The nanobody covers one face of Imm74 family immunity protein, a target from unclassified Sorangiineae bacteria; immunity proteins generally protect bacteria from toxins. That face is mostly strand, edged by a helix on one side and by a loop carrying acidic side chains on the other. Structures and outcomes throughout come from computed predictions, not from laboratory measurements of binding.

Target sequence: MSTIRVVEVTRGHIRVQVGDRSLTIQGEGHLPAPGSPGYLIYANSIRAWDPPHQSDALDLAQKKDILTGVLRHFDAKGTHYTVEGEPT
Starting nanobody sequence: QVQLQESGGGLVQPGGSLRLSCAASGSSVDFFLMGWYRQAPGKQRELVAAIGVFGSTYYADSVKGRFTISRDNAKNTVYLQMNSLKPEDTAVYYCTAFSITTLRRYWGQGTQVTVSS

Predicted complex (target, then binder):
Amino acid sequence: MSTIRVVEVTRGHIRVQVGDRSLTIQGEGHLPAPGSPGYLIYANSIRAWDPPHQSDALDLAQKKDILTGVLRHFDAKGTHYTVEGEPT
Amino acid sequence: QVQLQESGGGLVQPGGSLRLSCAASGSSVDFFLMGWYRQAPGKQRELVAAIGVFGSTYYADSVKGRFTISRDNAKNTVYLQMNSLKPEDTAVYYCTAFSITTLRRYWGQGTQVTVSS
Repeated sequence: MSTIRVVEVTRGHIRVQVGDRSLTIQGEGHLPAPGSPGYLIYANSIRAWDPPHQSDALDLAQKKDILTGVLRHFDAKGTHYTVEGEPT
Repeated sequence: QVQLQESGGGLVQPGGSLRLSCAASGSSVDFFLMGWYRQAPGKQRELVAAIGVFGSTYYADSVKGRFTISRDNAKNTVYLQMNSLKPEDTAVYYCTAFSITTLRRYWGQGTQVTVSS
């Protein structure tokens, strides 16, 4: 299984790299800073690879692995977060 | 298996306060993101407040400054302190728990909060 790397976190999304493919997860929050509100991760937005791989298979097990990698990244950075929904 | 039981709902006058409790059983809440949703008649369920594994919090704009979420892991319980209640806060309030280890979400049965003069 390819390593899951969080490459960007903005107010509206989280970009993840998995091997040669990337995926964009929807979110809500502020960029990390002292006193920032929490970051809300929309787990249901893990649906398809970013172009040009949008037609590649993305099954439930892969979605769970990607989400787990994101949560580990946020934990390691000390970023406060919560999750809306769940992978499907 | 996680079961969530809400309590503390009821009828209160505008400006009043209520404290909701959510007792969990079947598993420790130590590795759960805990939260409260509410649903008013004819409206979609909305996230009200959430609290992370290490105590970080999130609040909807409509409740910031009035509601406080907290957790007591020793009692396996999550609380929502609701102050300065308004008629617009009238809803069924649902406790929810999201496991960061299994990535599953659990829901309570809900408790009614009614704010009425």

Numbers count along each chain as shown, not by an antibody scheme. In the starting model, the binder's L33 (CDR1) lies against the target's Y81, T82 and V83, and its A50 (CDR2) against T82. From the framework, Y37 hydrogen-bonds to E84 and L47 meets L40. In CDR3, F98 sits on V83 and E86, L103 reaches the helix at K64 and L67, and R105 holds the loop at G85 and E86. This design is the first baseline. Each round tests a change to the current baseline, which is replaced only when a variant is predicted to do better.

## Round 1: F98V

F98, in CDR3, rests its aromatic ring against the target's V83 and E86. The mutation puts a smaller, branched valine there. Would the F98V variant hurt the binder's grip on the target?

Result: Yes, it is predicted to weaken binding by a wide margin, so the baseline stays. The model no longer settles on a reliable arrangement, and V98's contacts can't be read. A likely reason is that valine is too small to replace the ring's nonpolar surface.

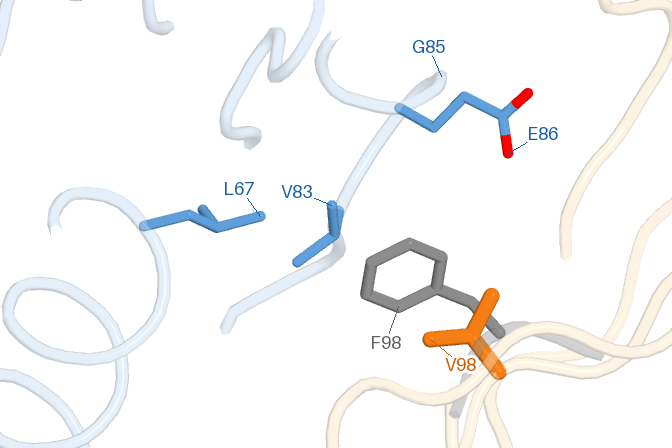
Close-up of F98V near the target's V83 and E86, with the old side chain gray, the new one orange and the target's residues blue. Throughout, dashed lines are the polar contacts of just the one model drawn; the text goes by what most predictions agree on, which may be fewer bonds.

## Round 2: I100V

I100, also in CDR3, only grazes the target's L71 and Y81. Valine is one carbon shorter. Predict the direction in which I100V shifts affinity for the target.

Result: Neither direction; predicted affinity is about the same, and the baseline stays. V100 sits more firmly against L71, and the binder's Y58 gains a contact with T82. The two side chains are both nonpolar and branched, which probably explains why the swap matters so little.

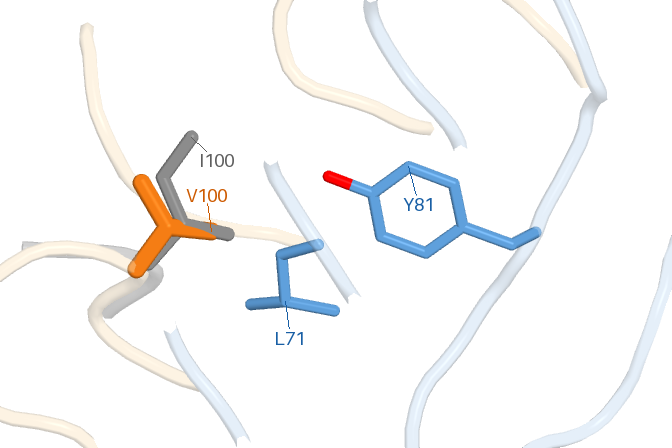
Close-up of I100V beside the target's L71 and Y81.

## Round 3: G52Y + S56Q + T57L + R105M

Three mutations fall in CDR2, where S56 touches H80, G52 is at the edge of Y81 and T57 is at the edge of G38. The fourth is in CDR3, where the side chain of R105 hydrogen-bonds to the backbone of V83 and G85. What does the set do to the strength of the complex?

Result: It weakens it greatly, by prediction, and the baseline stays. No dependable pose emerges, so the new contacts are unknown. Methionine cannot replace arginine's hydrogen bonds, which may contribute, but four mutations made together can't be told apart.

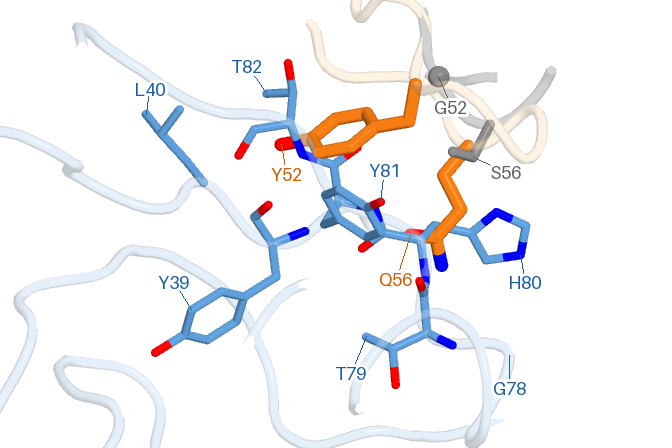
Close-up of S56Q and G52Y near the target's H80 and Y81, with the variant laid onto the earlier design's pose.

## Round 4: L33F

L33 in CDR1 lies against three neighboring strand residues of the target: Y81, T82 and V83. Phenylalanine is also nonpolar, but bulkier. Would the L33F variant hurt the binder's grip on the target?

Result: Yes, binding is predicted to be far weaker, and the baseline keeps L33. The model gives no trustworthy placement for F33. The larger aromatic side chain may simply not fit where leucine does.

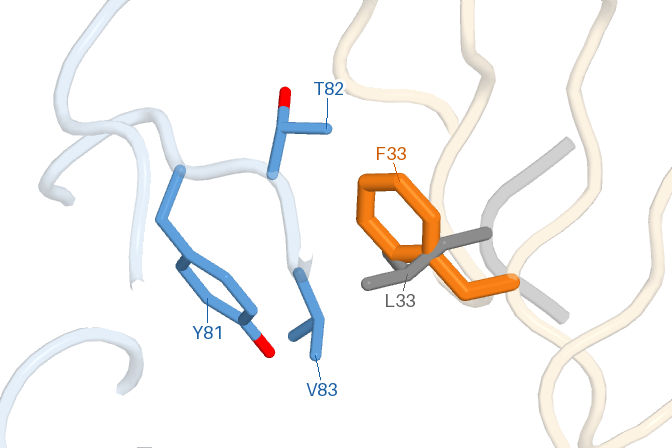
Close-up of L33F against the target's Y81, T82 and V83.

## Round 5: L33M + Y58F + F98I + R105L

Four contact residues change at once. L33 touches Y81, T82 and V83; Y58 in CDR2 hydrogen-bonds to E28 and rests on L40; F98 meets V83 and E86; R105 bonds to the backbone of V83 and G85. Predict the direction in which this set shifts affinity for the target.

Result: Downward; affinity likely drops a long way, and the baseline is unchanged. The interface can't be modelled with confidence. The set removes F98's ring and R105's charge together, so either loss could matter, and the blame can't be divided.

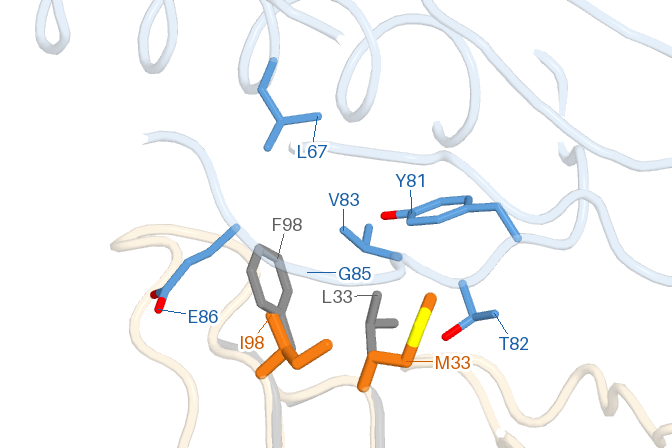
Close-up of L33M and F98I near the target's Y81, T82, V83 and E86, with the variant laid onto the earlier design's pose.

## Round 6: I100F

This round returns to I100, which has only slight contact with L71 and Y81. Here it becomes a large aromatic residue. What does I100F do to the strength of the complex?

Result: It is expected to weaken it severely, so I100 remains in the baseline. F100 has no reliable position in the model. Valine was tolerated here in round 2, so the likely problem is phenylalanine's bulk.

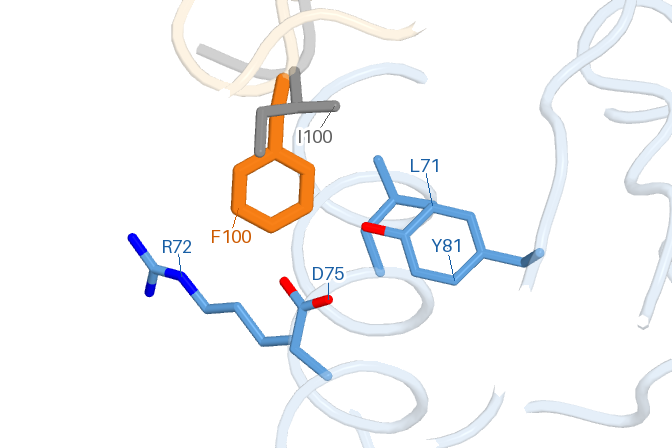
Close-up of I100F near the target's L71, R72, D75 and Y81.

## Round 7: F98M

F98 still covers V83 and E86. Methionine is long, flexible and nonpolar, but has no ring. Would the F98M variant hurt the binder's grip on the target?

Result: Yes, it is predicted to weaken binding plainly, though less drastically than valine did. The baseline stays, and M98's contacts remain unresolved. Nonpolar length alone seems a poor substitute for an aromatic ring.

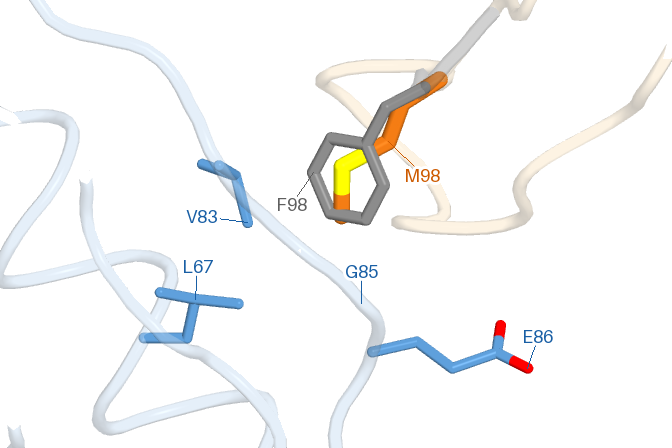
Close-up of F98M near the target's V83, G85 and E86.

## Round 8: F98N

The same ring, on the same V83 and E86, now gives way to a small polar amide. Predict the direction in which F98N shifts affinity for the target.

Result: Downward; the predicted drop is large, and the baseline holds. Again the model finds no firm pose. Asparagine offers neither the ring nor its nonpolar surface, which probably leaves V83 poorly covered.

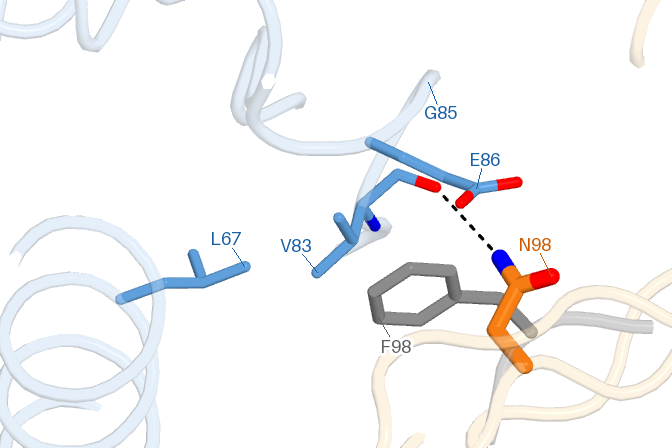
Close-up of F98N near the target's V83, G85 and E86.

## Round 9: S56N

S56 in CDR2 touches only H80. Asparagine is larger and carries an amide that can form hydrogen bonds. What does S56N do to the strength of the complex?

Result: It strengthens it, by prediction, and the variant becomes the new baseline. N56 hydrogen-bonds to the backbone of P37 and Y81 and touches P37 as well as H80. Elsewhere, the binder's Y37 gains a hydrogen bond to the backbone of G85. The longer polar side chain likely reaches partners that serine could not.

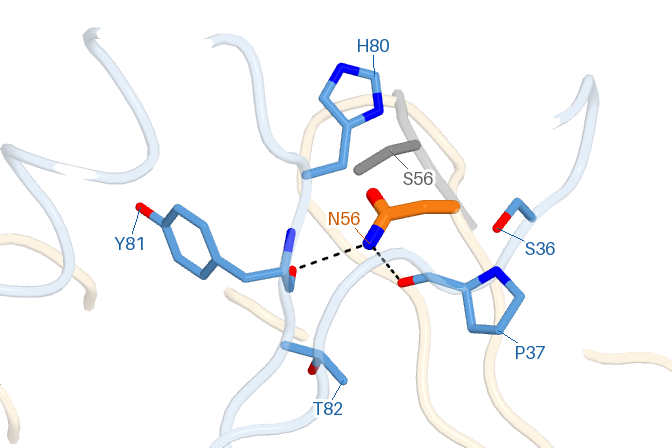
Close-up of S56N near the target's P37, H80 and Y81.

## Round 10: L33F + F54Y + Y58R + L103A

In the new baseline, L33 covers Y81, T82 and V83, F54 in CDR2 touches H80, Y58 rests on L40, and L103 in CDR3 meets K64 and L67 on the helix. All four change. Would this variant hurt the binder's grip on the target?

Result: Yes, binding is predicted to be much weaker, and the baseline with N56 stays. No new contacts can be assigned. L33F alone was already very damaging in round 4, so it may account for much of this, but the other three remain untested by themselves.

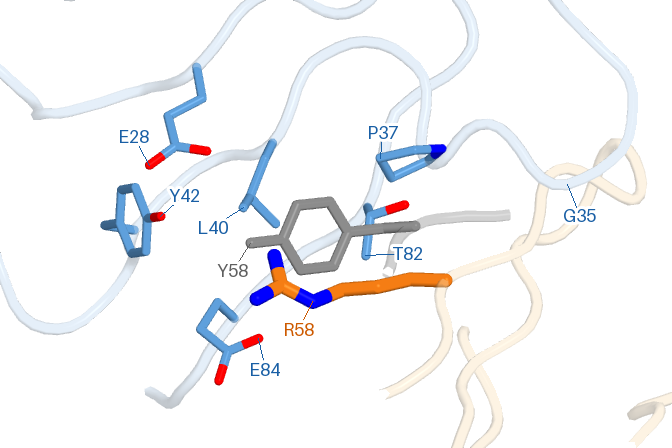
Close-up of Y58R near the target's E28, L40 and E84.

## Round 11: Y58N

Y58 rests its ring on L40. The mutation replaces it with a smaller, polar side chain. Predict the direction in which Y58N shifts affinity for the target.

Result: Downward; affinity likely drops, by a plain margin, and Y58 stays in the baseline. N58 does make hydrogen bonds, to T82 and to the backbone of G38, and N56 now touches G38. But the contact with L40 goes, as do Y37's bond to G85 and L47's contact with E84. The new polar contacts apparently don't repay the lost aromatic surface.

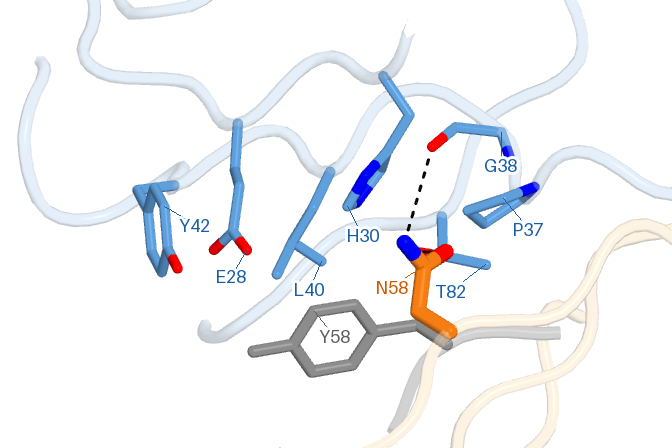
Close-up of Y58N near the target's G38, L40 and T82.

## Round 12: F54M + Y58L + F98E + R105P

F54 touches H80, Y58 rests on L40, and F98 covers V83 and E86. R105 hydrogen-bonds to the backbone of V83 and G85 and lies along G85 and E86. What does changing all four do to the strength of the complex?

Result: It is predicted to weaken it severely, and the baseline is kept. The new side chains have no dependable positions. F98E would bring a negative charge near the target's own E86, a plausible source of repulsion, though the round can't single it out.

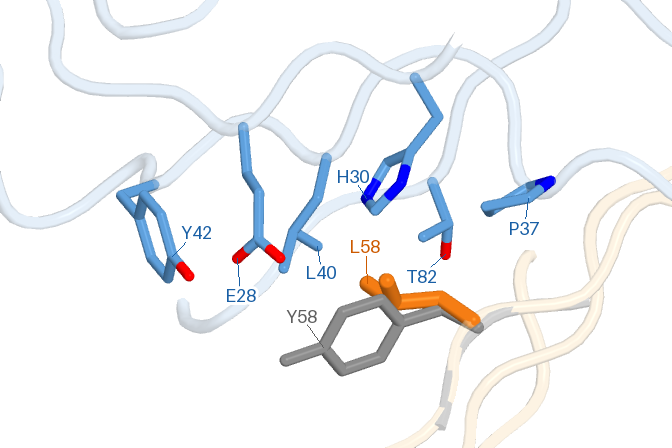
Close-up of Y58L near the target's E28, H30, L40 and T82, with the variant laid onto the earlier design's pose.

## Round 13: Y58V

Y58 is again the only change: the ring on L40 becomes a small nonpolar side chain. Would the Y58V variant hurt the binder's grip on the target?

Result: Yes, it is predicted to weaken binding, plainly rather than drastically, so the baseline stays. The whole pose shifts. V58 lands on P37, H80 and Y81, T57's backbone bonds to H80, and L103 gains P87. In exchange, L47 loses L40 and E84, and Y37 loses its bond to G85. Valine is probably too small to do tyrosine's job at L40.

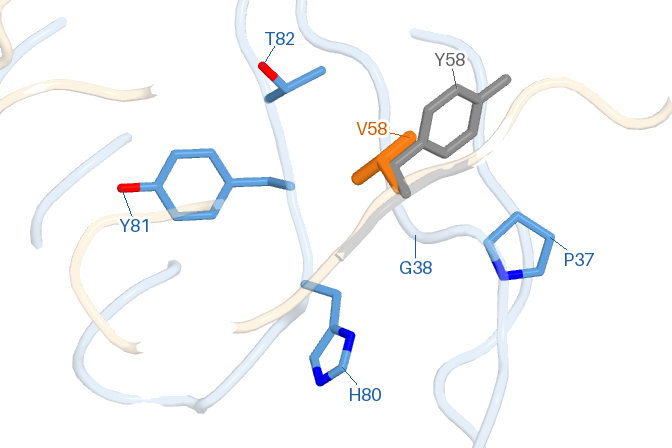
Close-up of Y58V near the target's P37, H80 and Y81, with the old binder laid onto the new pose.

## Round 14: M34A + N56S + F98L + L103Y

M34 in CDR1 has no steady contact with the target. N56 bonds to the backbone of P37 and Y81, F98 covers V83 and E86, and L103 meets K64 and L67. Predict the direction in which this set shifts affinity for the target.

Result: Downward; the predicted loss is large, and the baseline is unchanged. The model yields no firm interface. F98L removes the ring once more, which may be a major part of the loss, but the set also undoes S56N and alters L103.

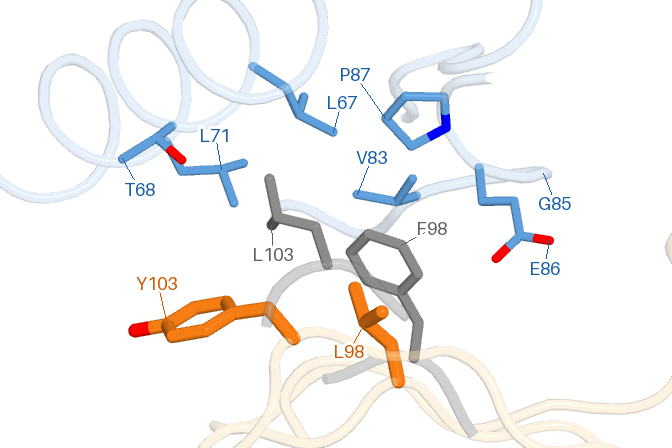
Close-up of L103Y and F98L near the target's L67, V83 and E86, with the variant laid onto the earlier design's pose.

## Round 15: V29I + N56S + I100V + R104L

V29 in CDR1 has no steady target contact. N56 bonds to the backbone of P37 and Y81, while I100 grazes L71 and Y81, and R104 in CDR3 grazes E86. What does this set do to the strength of the complex?

Result: It likely weakens it, by a plain margin, and the baseline keeps N56. S56 touches only H80, V100 keeps the light contacts of I100, L104 loses E86, and R105 no longer rests on G85. Losing asparagine's hydrogen bonds fits the result, since round 9 tested the reverse change alone, but R104L could also contribute.

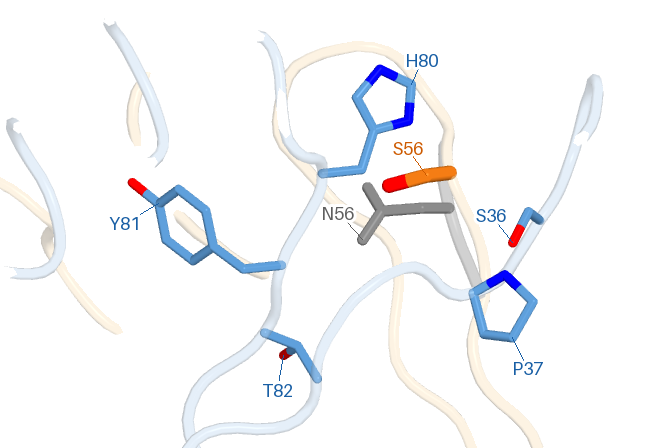
Close-up of N56S near the target's P37, H80 and Y81.

## Round 16: L33Y + N56R + Y58R + I100L

L33 covers Y81, T82 and V83; N56 holds P37, H80 and Y81; Y58 rests on L40; I100 grazes L71 and Y81. The set brings in two arginines. Would this variant hurt the binder's grip on the target?

Result: Yes, a much weaker complex is predicted, and the baseline stands. No reliable contacts come out of the model. Tyrosine at position 33 is bulky, like the phenylalanine that failed there alone, but the arginines could be equally at fault.

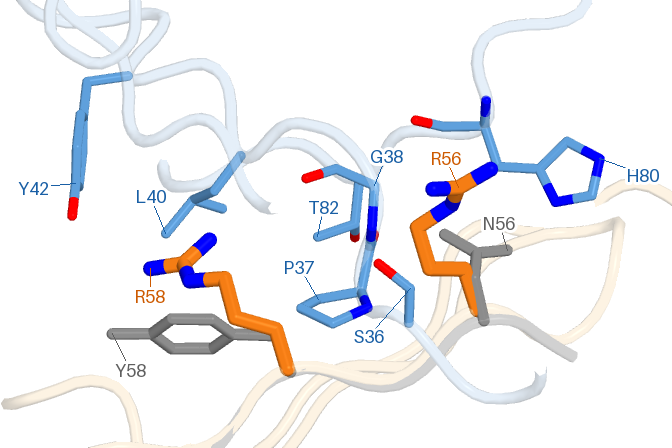
Close-up of N56R and Y58R near the target's P37, L40, H80 and T82, with the variant laid onto the earlier design's pose.

## Round 17: R105K

The side chain of R105 bonds to the backbone of V83 and G85, its own backbone bonds to E86, and it lies along G85 and E86. Lysine keeps the positive charge. Predict the direction in which R105K shifts affinity for the target.

Result: Downward; affinity likely drops sharply, and R105 stays in the baseline. K105 has no trustworthy pose. Charge alone seems not to be enough: lysine has fewer hydrogen-bonding groups than arginine.

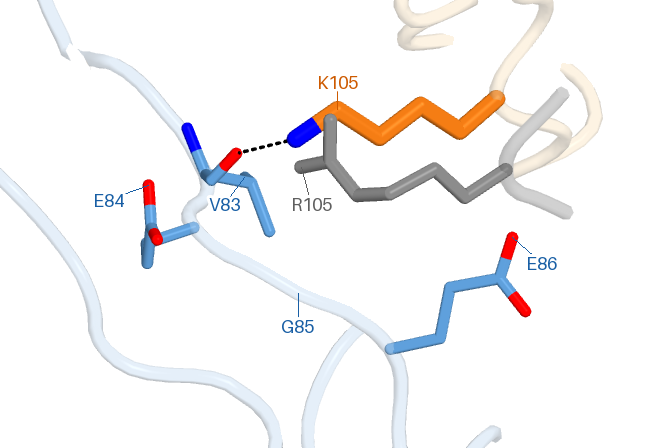
Close-up of R105K near the target's V83, G85 and E86.

## Round 18: N56F + T57I + T102V + R104H

N56 bonds to the backbone of P37 and Y81 and touches H80. T57 skims G35, S36 and P37; in CDR3, T102 skims K64 and R104 skims E86. What does this set do to the strength of the complex?

Result: It strengthens it, by prediction, and the variant becomes the new baseline. F56 spreads over H30, G38, Y39, H80, Y81 and T82. I57 has no steady contact, V102's backbone bonds to K64, and H104 bonds to E86. The broad aromatic surface at 56 is a likely contributor, but the four mutations were not tested separately.

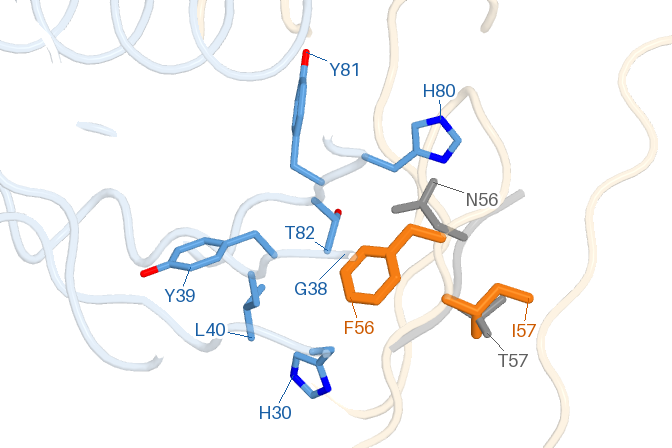
Close-up of N56F and T57I near the target's H30, G38, Y39, H80 and Y81.

## The final design

The last baseline is the overall best, predicted to bind far better than the starting design, with moderate confidence in its interface. It differs from the start by S56F, T57I, T102V and R104H.

Final nanobody sequence: QVQLQESGGGLVQPGGSLRLSCAASGSSVDFFLMGWYRQAPGKQRELVAAIGVFGFIYYADSVKGRFTISRDNAKNTVYLQMNSLKPEDTAVYYCTAFSITVLHRYWGQGTQVTVSS

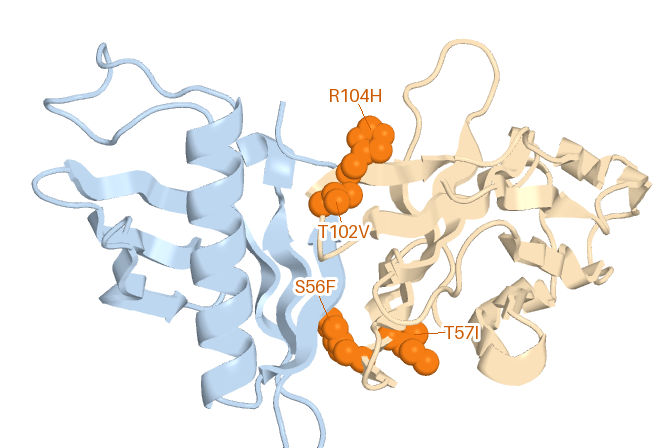
The whole final complex, with the target pale blue, the binder pale orange and the side chains that differ from the start shown as orange spheres.

## What this target wants from a binder

The predictions favor an aromatic ring at position 98, over V83 and E86. Valine, methionine and asparagine each do worse there alone, and isoleucine, leucine and glutamate appear only in losing sets. They favor arginine at 105, beside V83, G85 and E86, where even lysine fails. At 33, against Y81, T82 and V83, they favor leucine: phenylalanine fails alone, while methionine and tyrosine fail only in company.

Position 58 favors tyrosine, whose ring covers L40; asparagine and valine both cost affinity, even when they find new contacts. Position 100, near L71, accepts isoleucine or valine but not phenylalanine.

Position 56 has the most room for gain. Asparagine beats serine on its own, and phenylalanine belongs to the best set, where it covers the strands around H80 and Y81. Glutamine and arginine appear there only in losing sets, so their own effects are unknown. The same doubt covers V102 and H104, whose bonds to K64 and E86 look useful but were never isolated. L103 and F54 changed only within losing sets, so keeping them is the cautious choice.

Overall, the predictions favor nonpolar and aromatic cover over the strands and an arginine at the G85 and E86 loop. They warn against shrinking the rings at 98 and 58, adding bulk at 33 or 100, and trusting charge alone at 105.